The target is pyrimidine/purine nucleoside phosphorylase from Rhodocyclales.

Target sequence: MTEKTLIEGVSVAKEANVYFGGKCVSHNLTLADGTRKSVGVVLPATLTFTTASPEVMEIVAGACSVRMGGDAEWRSFEAGQTFKVAGSSSFDIQVVGSPMHYVCHFG

Starting nanobody (VHH) binder, numbered sequentially along the chain: QVQLQESGGGLVQAGGSLRLSCAVSGIDFSILNMYWYRQAPGKQRELVAIILKGGDTKYADSAKGRFTISRDNTKNTVYLQMDNLKPEDTAVYYCNAEEGRDAYWGQGTQVTVSS

Predicted starting complex, target first:
């Protein structure tokens, strides 16, 4: 059986998204069926993201802690886990030690 | 806050044309990648056309040769010119704006193509 560590058959935007002085960098992808995703890295930092549309964040490597807007408590995630964020919302993300790698699924 | 407003939909006979517009406010339009999608009843939403902030375009196979996406940064508006319309083009058409990791959707405009 083949491990699913690859996203195949995509168009990749050559210009990266660079946030927080380089602490988060990602590239947008468009799949053949028009589905959009991004792949990215968060370096050790504590960052606040806002969302327009709902997102599903898939952790591919490394780990992070996440606190949704309005919540008091952090939740931990590691490779193989996902978390969802509502549209028109925010979340804090904390990465410690090693970079965290992710896939963002839109909509 | 970011708002996308589609217009220009309606009822048209097969072979006819329509021009859809999507006006964008609340964000710098010049940095957005703009998309048109459509969704027919009982079907999955599908990509129709893309126009990137740099002007590059891409079309779904179903749209090539008949539809043209364009943008006017002075009016903060993206357009979809649809020519030689067919009944299978009947759907709700949605515009979508992409800025980095953020995406914004309009509410859609109905296009109905009668035979």
């Amino acid at each position: 059986m083949t491990e699913k560590t690859l996203i195949e058959g995509v168009s990749v935007a050559k210009e990266a998204n660079v946030y927080f002085g380089g602490k988060c960098v990602s590239h947008n992808l468009t799949l053949a069926d028009g589905t959009r995703k991004s792949v990215g890295v968060v370096l050790p930092a504590t960052l606040t993201f806002t969302t327009a549309s709902p997102e599903v964040m898939e952790i591919v490597a490394g780990a992070c802690s996440v606190r949704m807007g309005g919540d008091a408590e952090w939740r931990s995630f590691e490779a193989g886990q996902t978390f969802k964020v509502a549209g028109s919302s925010s979340f804090d993300i904390q990465v410690v030690g090693s970079p965290m790698h992710y896939v963002c699924h839109f909509g | 806050q970011v708002q996308l407003q589609e217009s220009g939909g309606g009822l048209v006979q097969a072979g006819g044309s329509l021009r859809l517009s999507c006006a964008v406010s609340g964000i710098d339009f010049s940095i957005l990648n703009m998309y048109w999608y459509r969704q027919a009843p009982g079907k999955q939403r599908e990509l129709v056309a893309i126009i990137l902030k740099g002007g590059d375009t891409k079309y779904a196979d179903s749209a090539k040769g008949r539809f043209t996406i364009s943008r006017d940064n002075t009016k903060n508006t993206v357009y979809l010119q649809m020519d030689n319309l067919k009944p299978e083009d009947t759907a709700v058409y949605y515009c979508n704006a992409e800025e980095g990791r953020d995406a914004y959707w309009g509410q859609g405009t109905q296009v109905t193509v009668s035979s």

All structures and binding outcomes here are predictions from modelled complexes, not measurements.

## Step 1: K58L

K58, in the binder's CDR2, hydrogen-bonds to target S11. With leucine in its place, the nanobody is predicted to bind much more weakly, and the starting design remains the parent. The variant cannot be placed reliably on the target. Leucine's side chain cannot form a hydrogen bond, so the loss of this polar link is a likely cause.

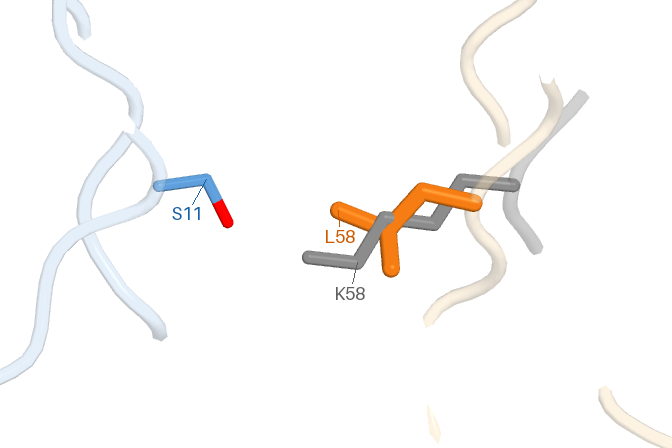
K58L beside target S11, with the old side chain in gray, the new one in orange and the target in blue. These views use one predicted model apiece and draw its polar contacts as dashes; some don't hold up in repeat predictions, and the text doesn't count them.

## Step 2: Y35A + R101F

Binder Y35, in CDR1, rests against target R36. R101, in CDR3, forms a salt bridge with target E55, lies against Y19 and F49, and hydrogen-bonds to the T50 backbone, while its own backbone bonds to Y19. The calculation strongly disfavors the pair, and no dependable binding geometry emerges. Alanine removes a ring and phenylalanine a charge; either could be responsible.

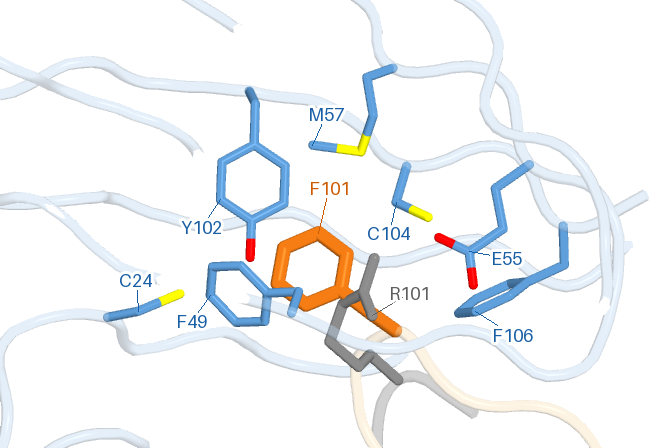
R101F among target residues including F49, E55, Y102 and F106.

## Step 3: R101L + Y104H

Leucine replaces binder R101, the partner of target E55, and histidine replaces Y104, a CDR3 residue touching target A52. The modelled interaction gets much weaker, and the new contacts are uncertain. Leucine cannot reproduce arginine's polar bonds, but the smaller ring at 104 may also contribute.

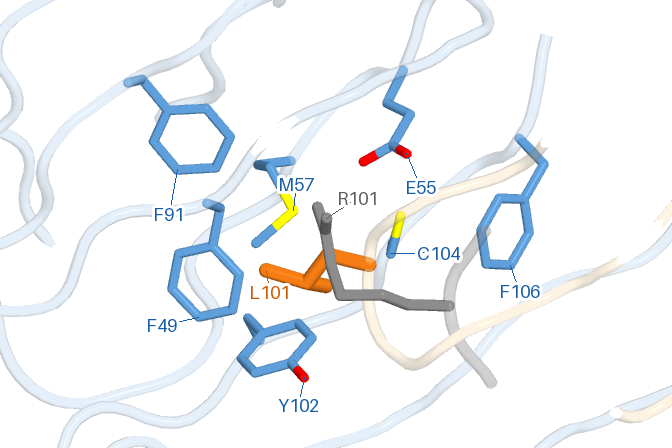
R101L with nearby target residues including F49, E55, M57 and F91.

## Step 4: Y35I + Y104D

Two binder tyrosines change, Y35 beside target R36 and Y104 beside target A52. This variant is predicted to bind far more weakly and has no well-defined position on the target. The broad faces of the rings may matter, although their separate contributions cannot be told apart.

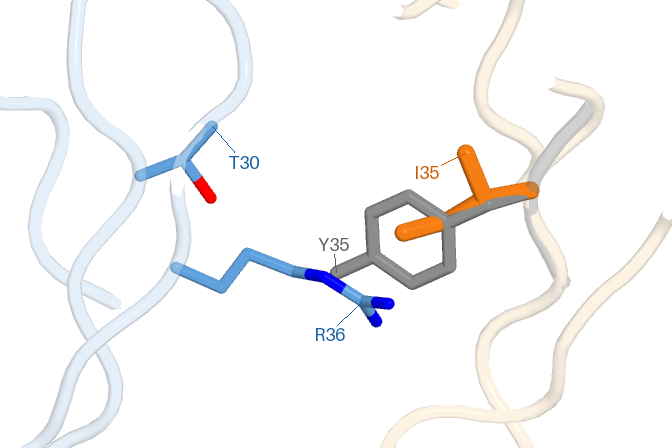
Y35I laid onto the parent's pose, near target T30 and R36.

## Step 5: G100K + Y104E

G100, in the binder's CDR3, hydrogen-bonds through its backbone to target N28. It becomes lysine, while Y104, against target A52, becomes glutamate. The combination is heavily disfavored by the calculation, which yields no trustworthy complex. A carboxylate is plausibly a poor neighbor for alanine's methyl group, and lysine adds both bulk and charge where there was no side chain.

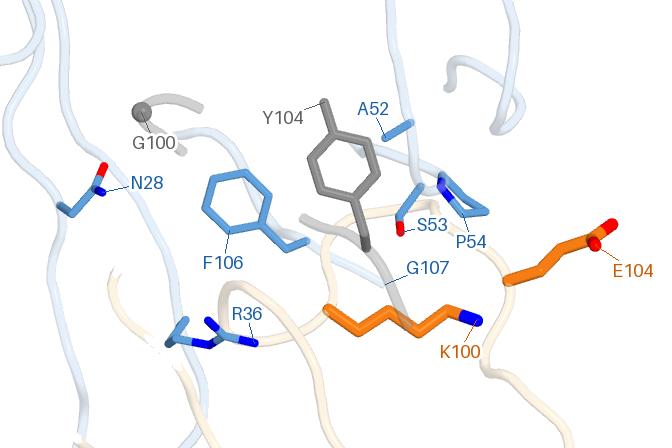
G100K + Y104E laid onto the parent's pose, with target residues including N28, R36, A52 and S53.

## Step 6: K53H + A103S

Binder K53, in CDR2, makes a salt bridge with target E15, and the backbone of A103, in CDR3, hydrogen-bonds to target S53. After both are changed, the modelled interaction is much weaker and its geometry unresolved. Serine can in principle keep a backbone bond, whereas mostly neutral histidine is a poor substitute in an ion pair. That points to K53H without isolating it.

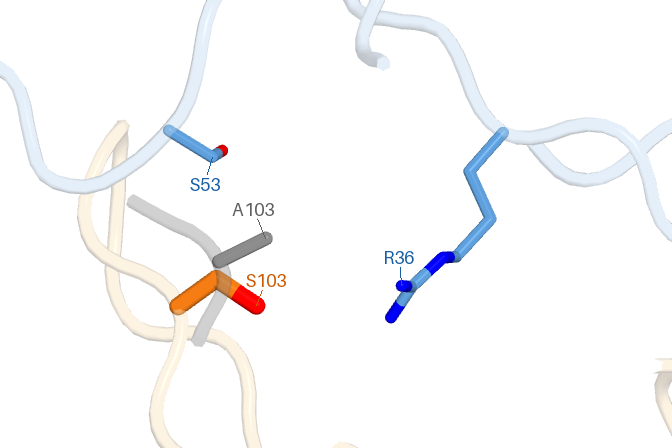
A103S beside target R36 and S53.

## Step 7: R101W + Y104R

The binder trades its arginine near target E55 and F49 for tryptophan, and its tyrosine on target A52 for arginine. Predicted binding weakens sharply, with no reliable placement to inspect. The rigid indole may fit poorly where a flexible cation lay, or a charge at 104 may be unwelcome.

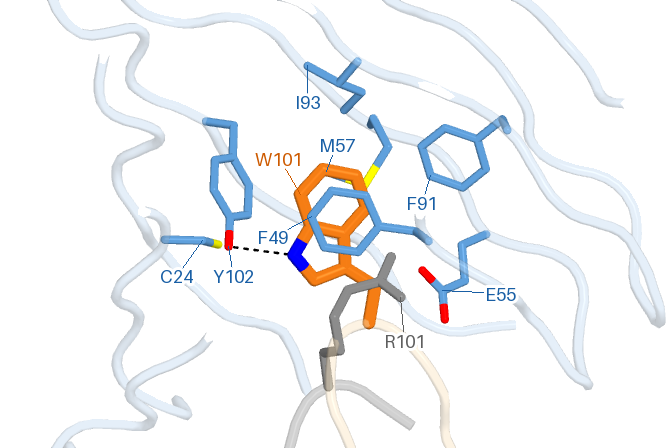
R101W among target residues including F49, E55, F91 and Y102.

## Step 8: Y35N + R101K

Asparagine replaces binder Y35 next to target R36, and lysine replaces R101, keeping the positive charge that pairs with target E55. The calculation disfavors this variant by a wide margin and leaves its contacts undefined. A cation at 101 is thus not enough to preserve the modelled interface when the ring at 35 is also removed.

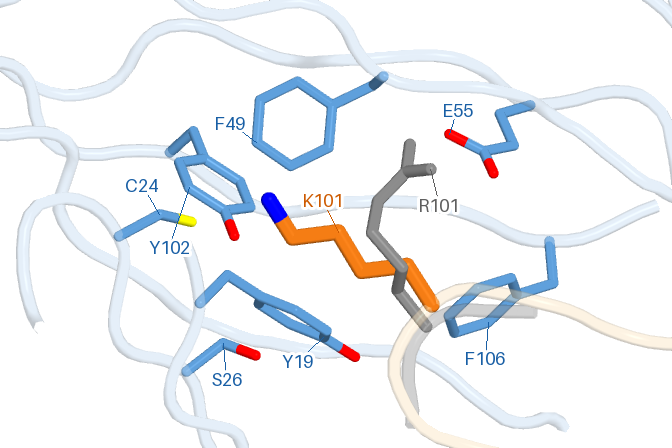
R101K laid onto the parent's pose, with target residues including Y19, F49 and E55.

## Step 9: R101E + D102L

Both of these CDR3 residues lie near target E55: R101 pairs with it, while D102 brings a like charge close. One change reverses a charge and the other removes one. The variant is predicted to bind more tightly and becomes the parent.

Binder E101 keeps the backbone bond to target Y19, touches S38, and hydrogen-bonds to target Y19, S26, S38 and Y102. These residues all carry hydroxyl groups, good donors for a carboxylate, which may more than repay the lost salt bridge. Binder L102 settles against target T51 and A52, and the repulsion with E55 is gone. This step alone cannot divide the credit.

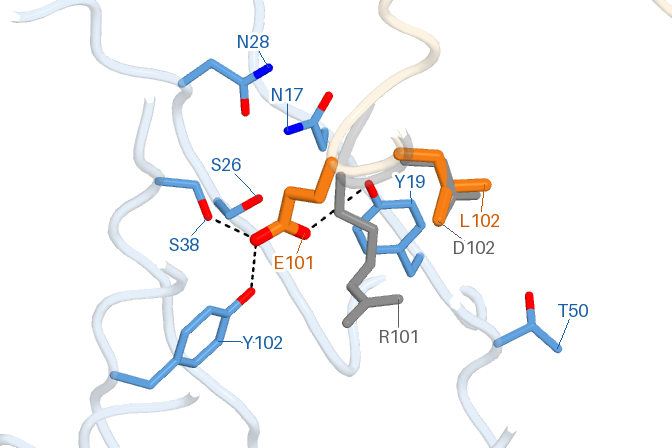
R101E + D102L with target residues including Y19, S26, S38, T50 and Y102.

## Step 10: G100Y

Binder G100, whose backbone bonds to target N28, receives a large aromatic side chain. The modelled interaction becomes far weaker than the parent's, and no credible bound arrangement is found. The ring may be too bulky here, or may disturb the loop that positions neighboring E101.

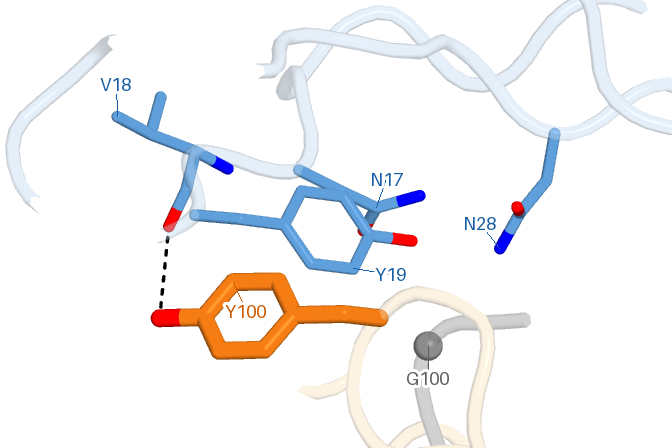
G100Y near target N17, V18, Y19 and N28.

## Step 11: E98F + A103M

E98, in the binder's CDR3, hydrogen-bonds to target N28 and forms a salt bridge with R36, while binder A103 offers a backbone bond to target S53. With both replaced, the nanobody is predicted to bind much more weakly. Its placement is uncertain, but phenylalanine can supply neither of glutamate's polar interactions, a plausible explanation. The effect of methionine alone is unknown.

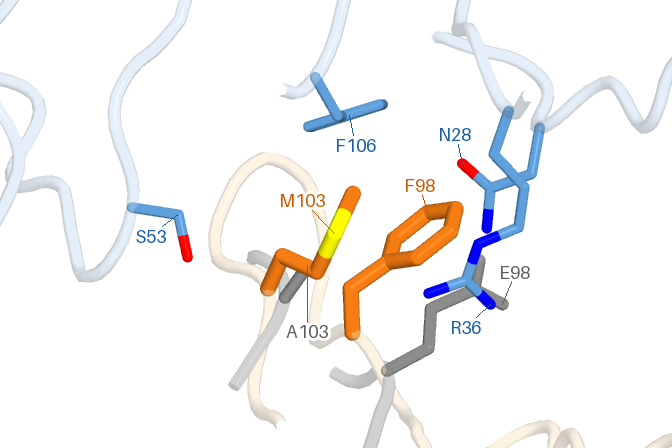
E98F + A103M with target N28, R36, S53 and F106.

## Step 12: A103L

Binder A103, which meets target S53 through its backbone, now changes alone. Leucine is strongly favored by the calculation and is carried forward with E101 and L102.

L103 nestles against target R36 and F106 and makes a backbone-to-backbone hydrogen bond with S53. Elsewhere, binder Y35 gains a hydrogen bond to target R36, and E101 loses its side-chain bond to target Y19. Leucine probably covers nonpolar surface that alanine is too short to reach, such as the phenyl ring and the aliphatic stem of the arginine.

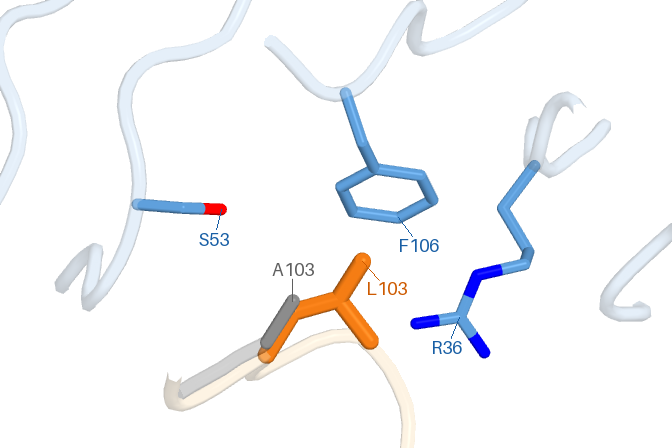
A103L beside target R36, S53 and F106.

## Step 13: Y35L + E101D

In the parent, Y35 both touches and hydrogen-bonds to target R36. Binder E101 bonds to target S26, S38 and Y102 and lies against Y19, S38 and F106. With leucine and aspartate in their places, the modelled interaction gets much weaker.

L35 still touches target R36 but cannot hydrogen-bond to it. D101 keeps the hydrogen bonds and the contact with target Y19, yet loses the close fit against S38 and F106, and binder L102 slips off target A52. The shorter acid may fill the site less well, though the missing tyrosine could matter as much.

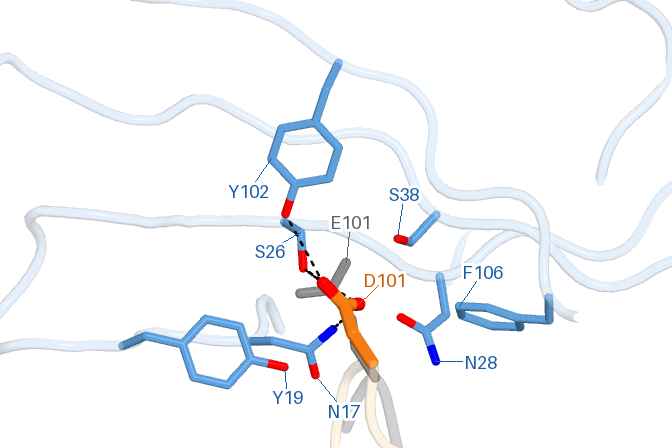
E101D among target residues including Y19, S26, S38, Y102 and F106.

## Step 14: L102D

Binder L102, resting on target T51 and A52, reverts to aspartate. Predicted binding is essentially unchanged, and the parent keeps its leucine. D102 touches target A52 and again lies near the like charge of E55, while binder L103 loses its backbone bond to target S53. These contacts do not explain the lack of a penalty. The tolerance suggests that R101E supplied most of the gain in step 9, although the background now differs.

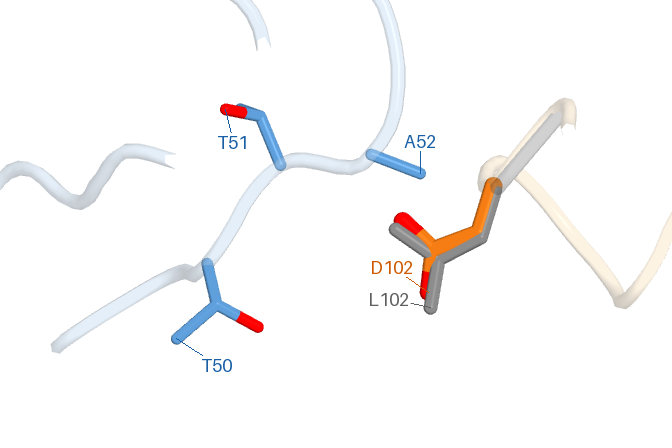
L102D next to target T50, T51 and A52.

## Step 15: G100V

Valine replaces binder G100, the backbone partner of target N28. The change is strongly disfavored by the calculation. V100 keeps that bond and adds contact with target N17, and binder E101 regains its side-chain bond to target Y19. However, E101 loses its backbone bond to Y19, binder K53 its salt bridge with target E15, and binder Y37 its close fit against target G34. Branching so near the backbone may distort the loop and shift the whole nanobody, outweighing the local gain.

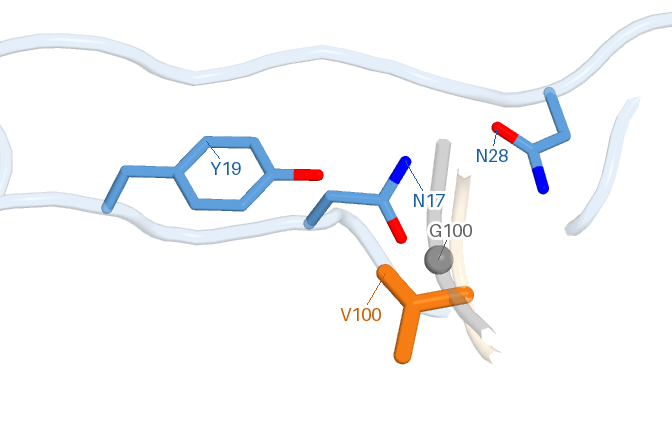
G100V with target N17, Y19 and N28.

## Step 16: G54Y + G100M

Two binder glycines change: G54 in CDR2, which has no lasting contact with the target, and G100, bonded to target N28. The resulting nanobody is predicted to bind more tightly and takes over as the parent.

Y54 hydrogen-bonds to target E15. M100 lies along target N17 and Y19 and preserves the backbone bond to N28. Binder E101 recovers its side-chain bond to target Y19, although Y35 loses its hydrogen bond to target R36, Y37 its snug contact with that arginine, and L103 its backbone bond to target S53. Flexible, unbranched methionine may fit where valine and tyrosine do not, but the gain could equally come from Y54.

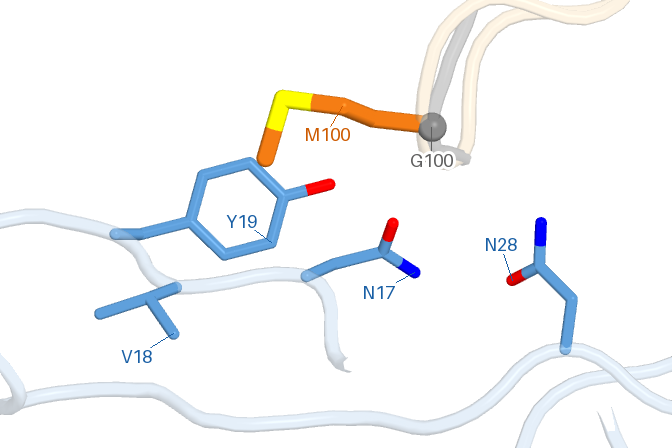
G100M alongside target N17, V18, Y19 and N28.

## Step 17: K53Y + M100Q

Tyrosine replaces binder K53, the ionic partner of target E15, and glutamine replaces M100, which lies on target N17 and Y19. The modelled interaction weakens greatly, so the parent stands. No reliable complex is available to show why. Tyrosine cannot form the salt bridge, and a polar amide may suit the Y19 ring less well than methionine does.

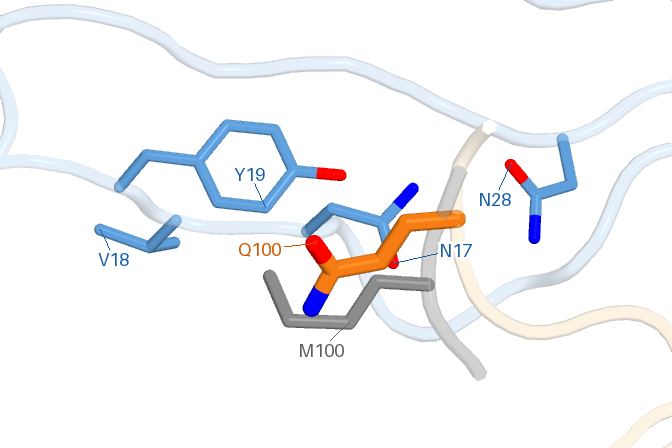
M100Q near target N17, V18, Y19 and N28.

## What the target asks of a binder

The best design comes from step 16 and carries G54Y + G100M + R101E + D102L + A103L. It is predicted to bind far more tightly than the starting nanobody, and its interface is modelled with confidence.

Final sequence: QVQLQESGGGLVQAGGSLRLSCAVSGIDFSILNMYWYRQAPGKQRELVAIILKYGDTKYADSAKGRFTISRDNTKNTVYLQMDNLKPEDTAVYYCNAEEMELLYWGQGTQVTVSS

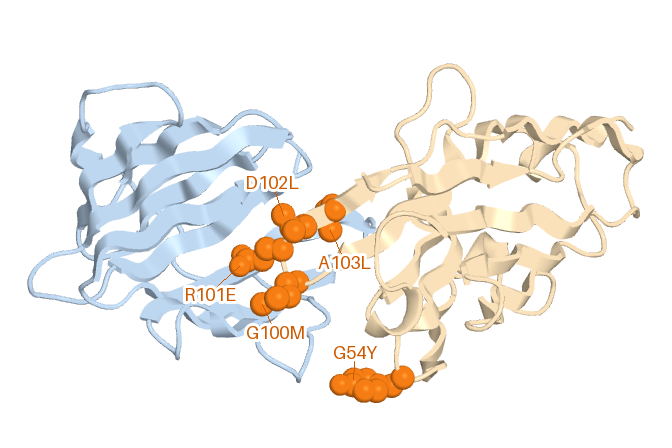
The whole final complex, with the target in pale blue, the binder in pale orange and the side chains that differ from the start as orange spheres.

The predictions favor an interface centered on CDR3. Binder position 101 suits a glutamate that reaches the hydroxyls of target Y19, S26, S38 and Y102. Position 103 suits a leucine against target R36 and F106, the clearest gain from a single change. Methionine at 100, on target N17 and Y19, is favored together with tyrosine at 54, beside target E15. Position 102 accepts either leucine or aspartate.

Around this center, the favored designs keep binder K58 on target S11, K53 on target E15, and E98 on target N28 and R36. Binder Y35, Y37 and N96 also gather around R36, framework residues Y37 and L47 meet target G34, and Y104 covers target A52. Of these binder residues only K58 is tested alone, and Y37, L47 and N96 are never varied.

The calculations argue against leucine at 58 and against valine or tyrosine at 100. Less directly, since the changes come in pairs, they disfavor removing the charges at 53 and 98, replacing the tyrosines at 35 and 104, and making 101 hydrophobic or shortening it to aspartate. Added nonpolar contact appears to help when the main polar links stay in place.